The target was dihydroneopterin aldolase, an enzyme of pterin metabolism, from a Nitrososphaeria archaeon. The binding site lay where target helices meet neighboring strands and loops, and the binder was a 76-residue minibinder.

Target sequence: MYGCMVSRRHNPSALKYFSKLTDREHAIFEAGVSLGTIFHQLVGMPVNLGKKEELERALSNAFCTQPFRVKTEIKINVERIARGLIEPYNYGVIAPESLDVKVIVEYGDVRVKARLRWIDELGYPLMYIEDVT

Starting binder sequence: GASYDYDPKTGEAKIFDKDGNVVLTVKNVSNEEFARKFFEVYKRLAKMAESDDEYTRWMGEQGIQILKIIAELILN

Predicted structure:
């Protein structure tokens, strides 16, 4: 069970279904789940971009309450917001191309940086692991 | 089912669950189309939150909390 449930402890009864993973493998998996969950939760949300910085901070904090040290930074690219933005009210709907998300997962001694962002050259949002240390 | 009410005079939208309880208030909404988008998103999330599937239910519940956060920011 995953997603923003990074804030949930794993059910002990579920442990028998897990492959034995290194801390590195576990951290990478959790980072990927975090990106997917953030993407699916946010795309389609109606927002008022007149308070962009406050919105970004509130959303970033909403995904950072978990037993692993996970830091989330969510940026919304206003130039890529979905149709429906009505001037002067700055209303819009979050689209896949709107999101630039950074997630940091710490598991054991492993630190994983993961990113979700629209890649113009590819024409789609890419979720990828930026760094594992 | 769920319903909504938008007062263009005050700019206030209220979303009601199937029992008539107010579950979300969005203020300073100058366009009914934007209020309706909140309602459409709420309906989808509320349906998910009633799912027999634990993951789908959790996603719906979390999505409603996010929607409430967004609505609170519009108030300011």
């Amino acid at each position: 069970m995953y997603g923003c449930m990074v804030s949930r402890r794993h059910n002990p009864s579920a442990l028998k279904y897990f492959s034995k993973l290194t801390d590195r493998e576990h951290a990478i998996f959790e980072a990927g789940v975090s990106l997917g969950t953030i993407f699916h939760q946010l795309v389609g949300m109606p927002v008022n971009l007149g308070k962009k910085e406050e919105l970004e901070r509130a959303l970033s904090n909403a995904f950072c309450t978990q037993p692993f040290r996970v830091k989330t930074e969510i940026k919304i690219n206003v130039e890529r917001i979905a149709r429906g933005l009505i001037e002067p009210y700055n209303y819009g709907v979050i689209a896949p191309e709107s999101l630039d998300v950074k997630v940091i997962v710490e598991y054991g001694d492993v630190r994983v940086k993961a990113r979700l962002r629209w890649i113009d050259e590819l024409g789609y949002p890419l979720m990828y692991i930026e760094d594992v240390t | 089912g769920a319903s909504y009410d938008y007062d263009p005079k005050t700019g206030e939208a209220k979303i009601f669950d199937k029992d008539g309880n107010v579950v979300l208030t969005v203020k300073n909404v100058s366009n009914e189309e934007f209020a309706r988008k909140f309602f459409e998103v709420y309906k989808r999330l509320a349906k998910m939150a009633e799912s027999d599937d634990e993951y789908t239910r959790w996603m719906g519940e979390q999505g409603i909390q996010i929607l409430k956060i967004i609505a609170e920011l519009i108030l300011n």

At the start, the binder's first helix rested on the target's Pro46, Val47, Tyr91 and Val93, while its second helix ran past the target's Gln41, Met45 and Phe63 toward Leu55. Each mutant carried one mutation made in the best design so far and was compared with that design. However plausible they seem, all structures and binding effects described here were computed, not measured.

After Q62V, the predicted affinity for the target was lower. The binder's Gln62, in the second helix, had only grazed the target's Cys4, Gln41 and Phe63, and the mutant could not be placed reliably on the target. Valine is short, branches close to the backbone and favors helices less than glutamine does, any of which may have mattered.

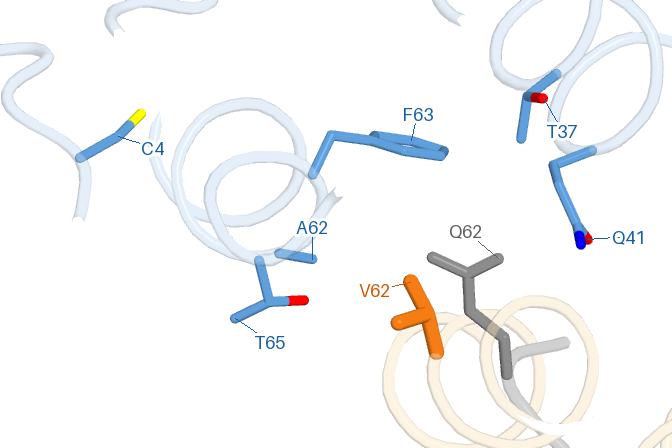
Q62V, with the old side chain in gray, the new one in orange and target residues, including Cys4, Gln41 and Phe63, in blue. These views use one predicted model apiece and draw its polar contacts as dashes; the description keeps to bonds found in a majority of the models.

With N76W, the modelled complex stayed about as stable as before. The binder's terminal Asn76 had made a backbone hydrogen bond to the target's Lys51. Such a bond need not depend on the side chain, which might explain the tolerance, although the mutant's binding geometry was uncertain. The asparagine was retained.

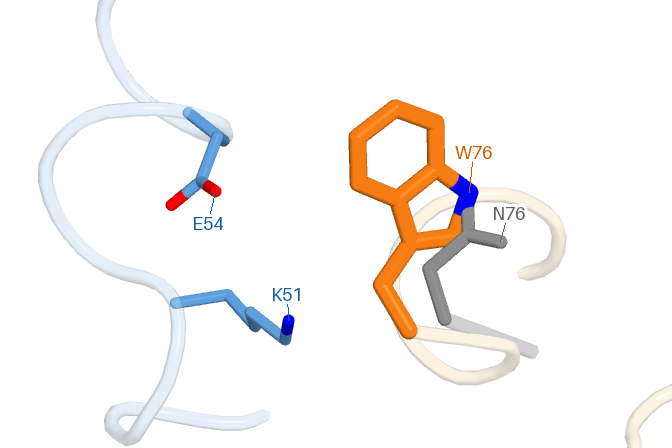
N76W beside the target's Lys51 and Glu54.

When F34E was introduced, predicted binding declined. In the binder's first helix, Phe34 had packed against the target's Pro46, Val47 and Tyr91. No dependable model of the mutant complex emerged, but a charge is costly to bury without a partner, so glutamate probably suited this largely nonpolar patch poorly.

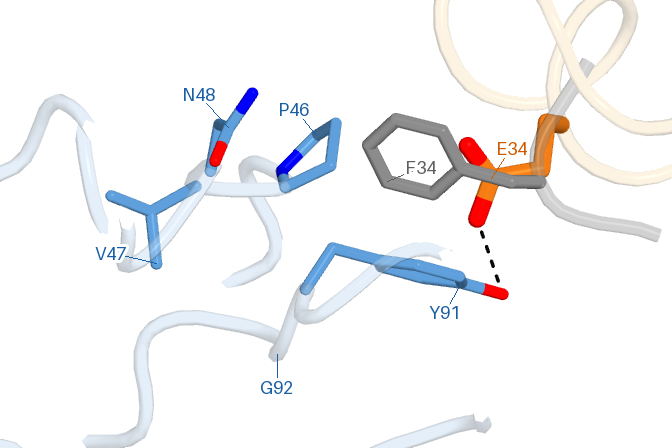
F34E among the target's Pro46, Val47, Asn48, Tyr91 and Gly92.

After F38V, the computed affinity was lower. The binder's Phe38, one helical turn beyond position 34, had rested on the target's Pro46, whereas the valine's contacts could not be established. Aromatic rings often stack well against proline, and valine may have lacked the necessary reach or flat face.

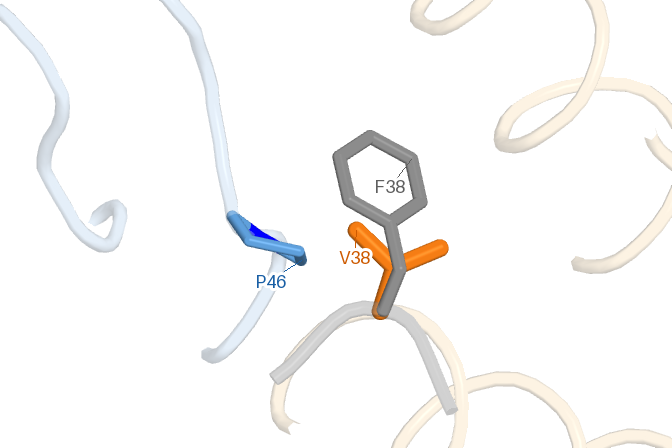
F38V next to the target's Pro46.

Owing to G63Q, the complex was predicted to weaken. Gly63, in the binder's second helix, had lightly touched the target's Gln41 and Met45. The mutant had no trustworthy placement, but a glycine facing a partner often marks a spot too tight for a side chain.

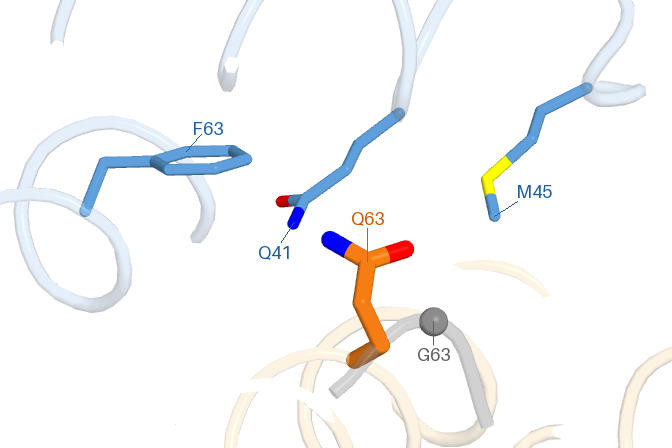
G63Q near the target's Gln41, Met45 and Phe63.

When G63W was introduced at the same position, modelled binding declined too. Where glycine had brushed the target's Gln41 and Met45, the largest side chain now had to fit. Crowding was a reasonable inference, though the arrangement of this complex also remained unresolved.

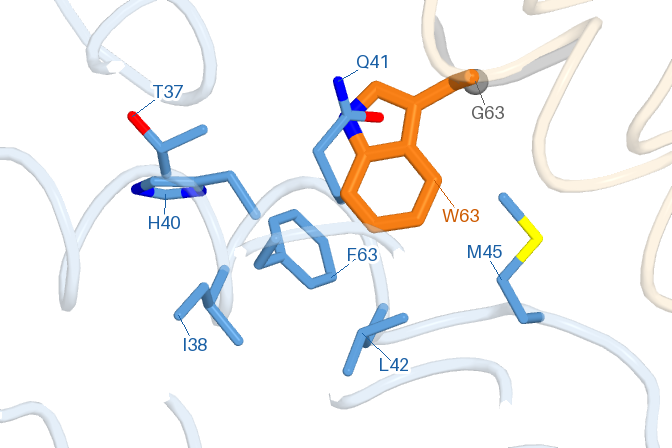
G63W laid onto the earlier design's pose, with target residues including Thr37, Gln41, Leu42, Met45 and Phe63.

After V29A, the expected affinity was about the same. This binder loop residue made only glancing contact with the target's Tyr91, whether as valine or alanine, so the extra methyl groups apparently contributed little. The binder's Asn31 gained packing against the target's Tyr89 without evident benefit, and the mutation was not kept.

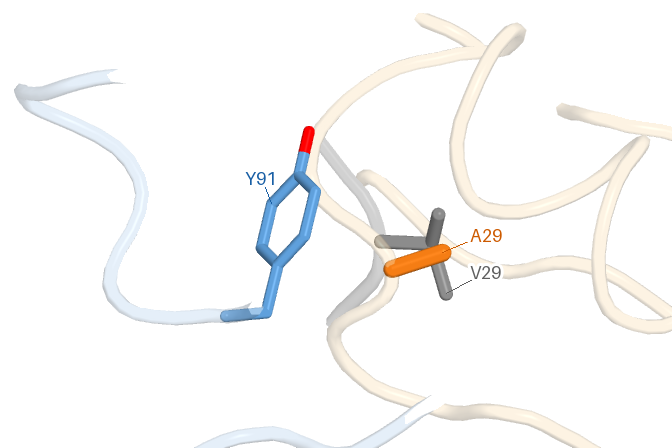
V29A beside the target's Tyr91.

With N28Y, the predicted complex remained about as strong as before. The binder's loop residue Asn28 had formed a backbone hydrogen bond to the target's Tyr91, which the new tyrosine merely skimmed. The binder's Lys37 also left the target's Val93, while its Met59 gained contact with the target's His40. These changes may have offset one another, and the starting design stayed in place.

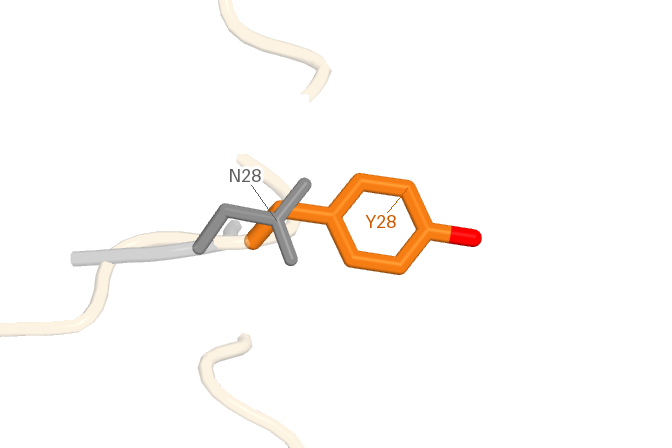
N28Y in the binder, with no target residue near enough to be drawn.

When F38I was introduced, computed binding declined. The binder lost the ring that had lain on the target's Pro46, and the mutant settled into no convincing position. Since isoleucine is strongly hydrophobic, nonpolar character alone seemed insufficient here.

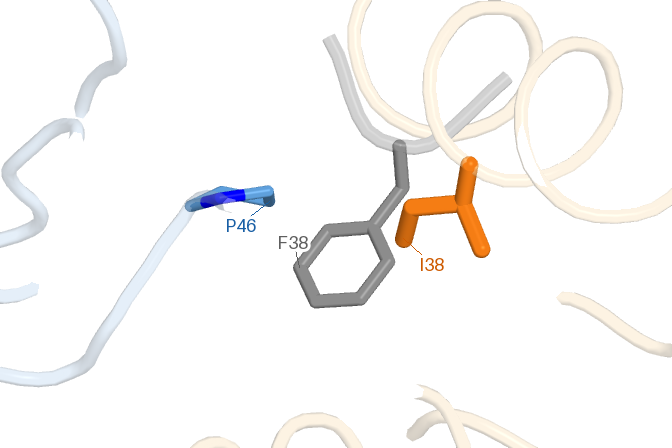
F38I next to the target's Pro46.

After M59E, the predicted affinity was essentially unchanged. Met59, in the binder's second helix, had packed against the target's Gln41 and made a backbone hydrogen bond to it. Glutamate instead packed against and hydrogen-bonded to the target's His40. The binder's Gln62 gained packing with the target's Val6 and a hydrogen bond to its Ser7 backbone, and the binder's Ile66 reached the target's Leu42. New contacts need not bring a net gain, and methionine was retained.

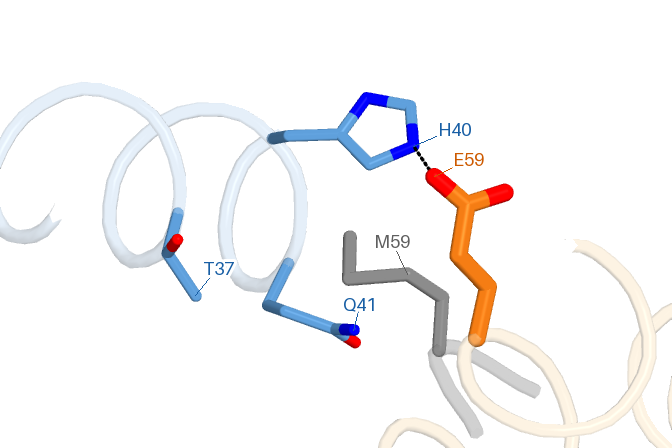
M59E near the target's Thr37, His40 and Gln41.

Owing to W58E, the modelled complex strengthened. Trp58, in the binder's second helix, had lain against the target's Gly3 and Cys4. Glutamate packed against the target's Arg8 instead, as the binder's Glu54 now did too. Acidic side chains plausibly complemented this positively charged loop residue better than a bulky ring did. This mutant became the best design so far.

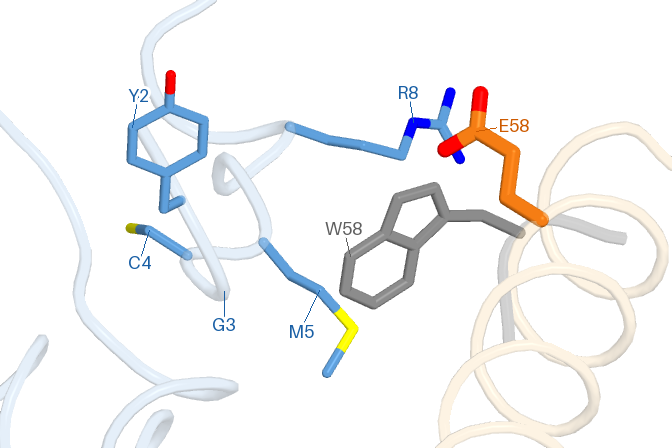
W58E with target residues including Gly3, Cys4 and Arg8.

When F38L was introduced into the design carrying W58E, predicted binding declined. The binder's Phe38 had still rested on the target's Pro46, and the leucine mutant could not be positioned with confidence. Leucine suits helices well, so the trouble at this position more likely came from losing the ring than from disturbing the helix.

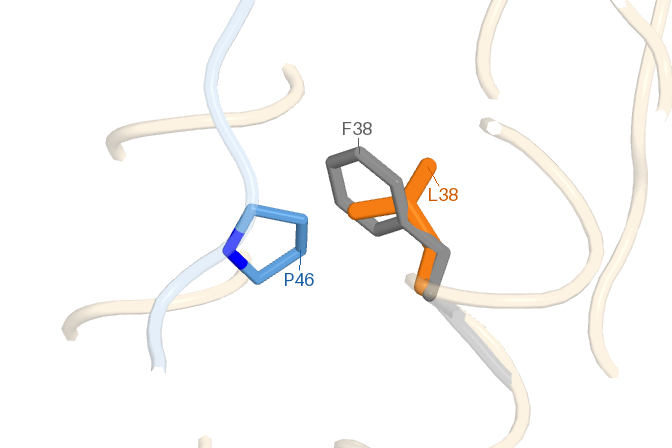
F38L next to the target's Pro46.

After L73V, the computed affinity was higher. Near the end of the binder's second helix, Leu73 had packed against the target's Glu54 and Leu55. Valine kept those contacts and added the target's Lys51, while the binder's Ile69 met the target's Ala58. The shorter side chain may have let the binder and target helices sit closer together. L73V was carried forward with W58E.

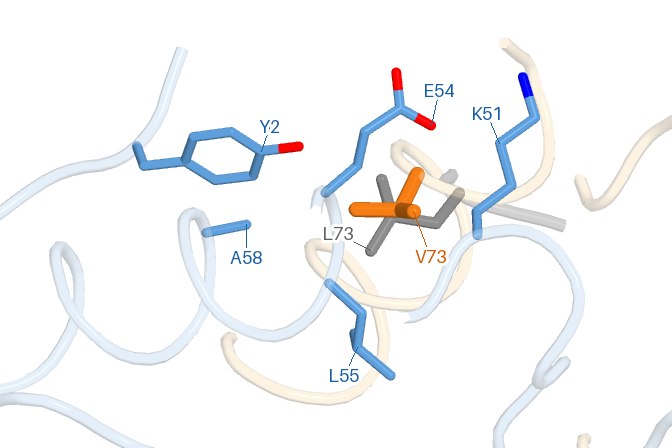
L73V with target residues including Lys51, Glu54, Leu55 and Ala58.

Owing to S30P, the complex was predicted to strengthen. The binder's loop residue Ser30 had touched the target's Tyr89 at the start but had no consistent contact in the best design so far. Proline nestled against the target's Ile86, Tyr89 and Tyr91. The binder's Lys27 gained a backbone hydrogen bond to the target's Tyr91, and the binder's Phe34 exchanged the target's Val47 for Ile86 and Gly92. Proline probably offered the tyrosines a nonpolar ring and may also have stiffened the loop. The mutation was kept.

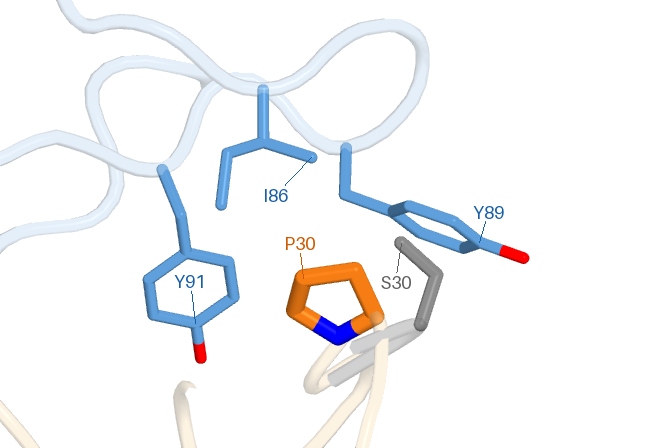
S30P, with the old binder laid onto the new pose, beside the target's Ile86, Tyr89 and Tyr91.

When F38L was introduced into this updated design, modelled binding declined sharply. Here the binder's Phe38 had contacted both Pro46 and Tyr91 of the target. Leucine retained only Pro46, and the binder's Phe34 lost the target's Gly92. This suggested that the aromatic ring spanned a surface that smaller aliphatic side chains could not cover.

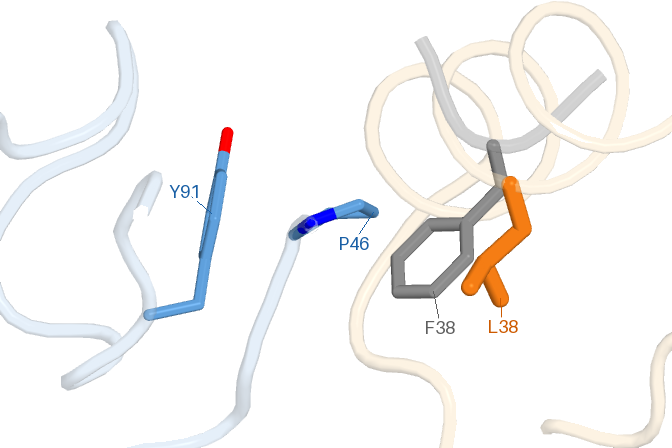
F38L with the target's Pro46 and Tyr91.

After Q62K, the expected affinity was about the same. By now the binder's Gln62 packed against the target's Met5 and Gln41 and hydrogen-bonded to the latter. Lysine kept the Gln41 packing and hydrogen-bonded to the backbone of the target's Ala62, while the binder's Gly63 gained a backbone hydrogen bond to that same Gln41. Taken with the valine result, this suggested a preference for a long side chain with a polar tip. Glutamine stayed.

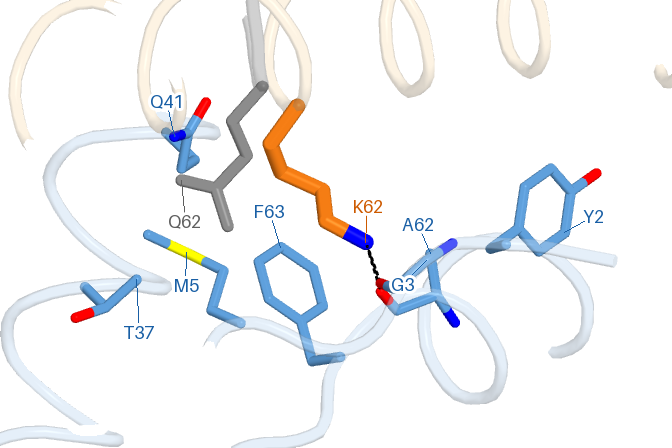
Q62K with target residues including Met5, Gln41 and Ala62.

Owing to G63A, the computed complex weakened greatly. The binder's Gly63 had only brushed the target's Gln41 and Met45, and alanine actually made a backbone hydrogen bond to Gln41, so the contacts did not explain the loss. Together with the glutamine and tryptophan results, it hinted that even a methyl group hindered the close approach of the helix.

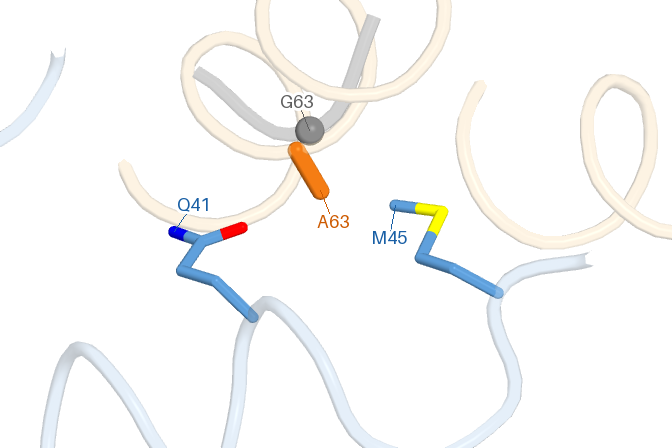
G63A near the target's Gln41 and Met45.

When F34M was introduced, predicted binding improved. The binder's Phe34 had packed against the target's Pro46, Ile86, Tyr91, Gly92 and Val93, whereas methionine packed only against Tyr91. The contacts alone did not account for the gain. A flexible side chain may have eased the fit while remaining nonpolar, unlike the glutamate tried earlier. F34M joined the best design so far.

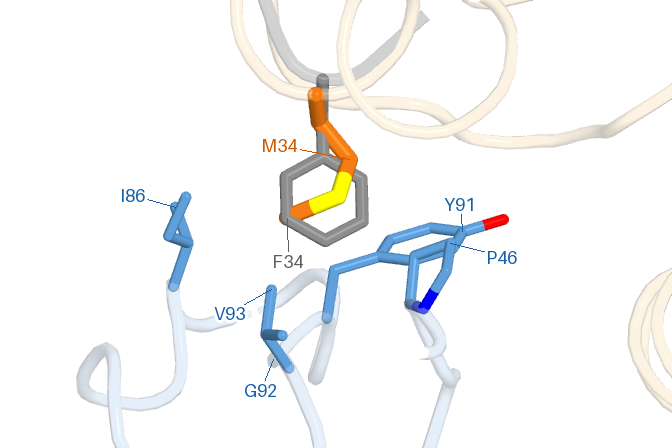
F34M among the target's Pro46, Ile86, Tyr91, Gly92 and Val93.

After E33V, the modelled affinity was about the same. Glu33, in the binder's first helix, had formed a salt bridge with the target's Arg83, while valine found no lasting partner. The binder's Glu54 also lost its packing against the target's Arg8. In return, the binder's Asn28 and Val73 packed against the target's Tyr89 and Lys51, respectively, and the binder's Lys37 hydrogen-bonded to the backbone of the target's Gly44. Either these gains compensated or the salt bridge contributed little, as is common on protein surfaces. Glutamate was retained.

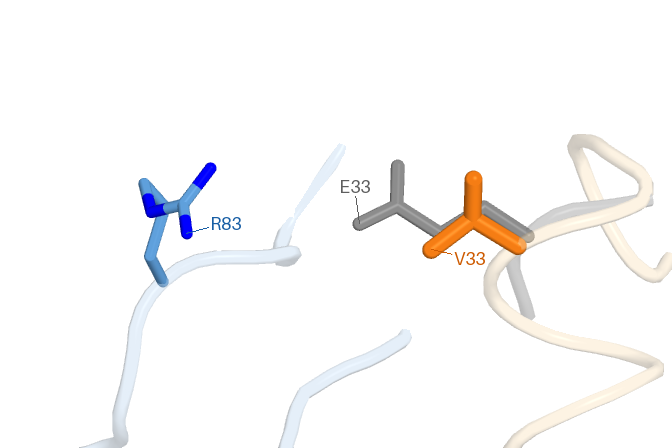
E33V beside the target's Arg83.

The best design overall combined W58E, L73V, S30P and F34M. It was predicted to bind far better than the starting design, and its interface was modelled with confidence.

Final binder sequence: GASYDYDPKTGEAKIFDKDGNVVLTVKNVPNEEMARKFFEVYKRLAKMAESDDEYTREMGEQGIQILKIIAEVILN

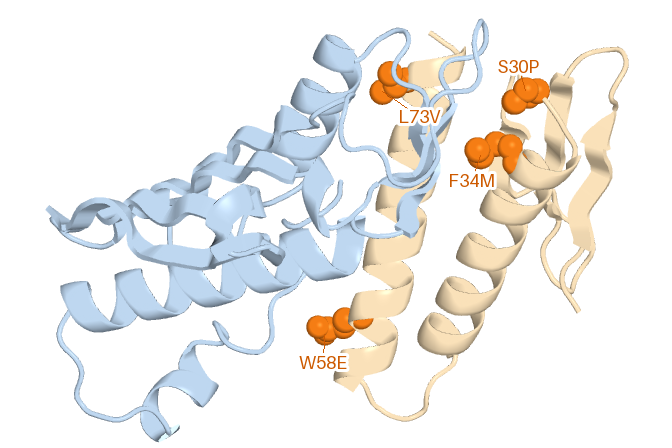
The whole final complex, with the target in pale blue, the binder in pale orange and the side chains that differ from the start as orange spheres.

Taken together, the predictions favored a binder with a nonpolar face on its second helix. There, Ile66, Leu67 and Ile70 covered the target's Leu42, Met45, Pro46, Val47 and Phe63, although no mutation tested those binder positions. Along the same helix, the predictions favored glycine at 63, a long polar side chain at 62 beside the target's Gln41, and a compact valine at 73. They also favored glutamate at 58, which joined the binder's Glu54 in forming salt bridges with the target's Arg8 in the final model.

Around the target's Pro46 and Tyr91, the preferred binder residues were an aromatic phenylalanine at 38, a flexible, nonpolar methionine at 34 and a proline at 30 in the preceding loop. Binder positions 28, 29, 33, 59 and 76 each tolerated the one substitution tried, without benefit. The changes to avoid, according to the predictions, were replacing the ring at 38 with a branched aliphatic side chain, putting a negative charge at 34, shortening position 62 to valine, and adding a side chain at 63, even one as small as alanine's.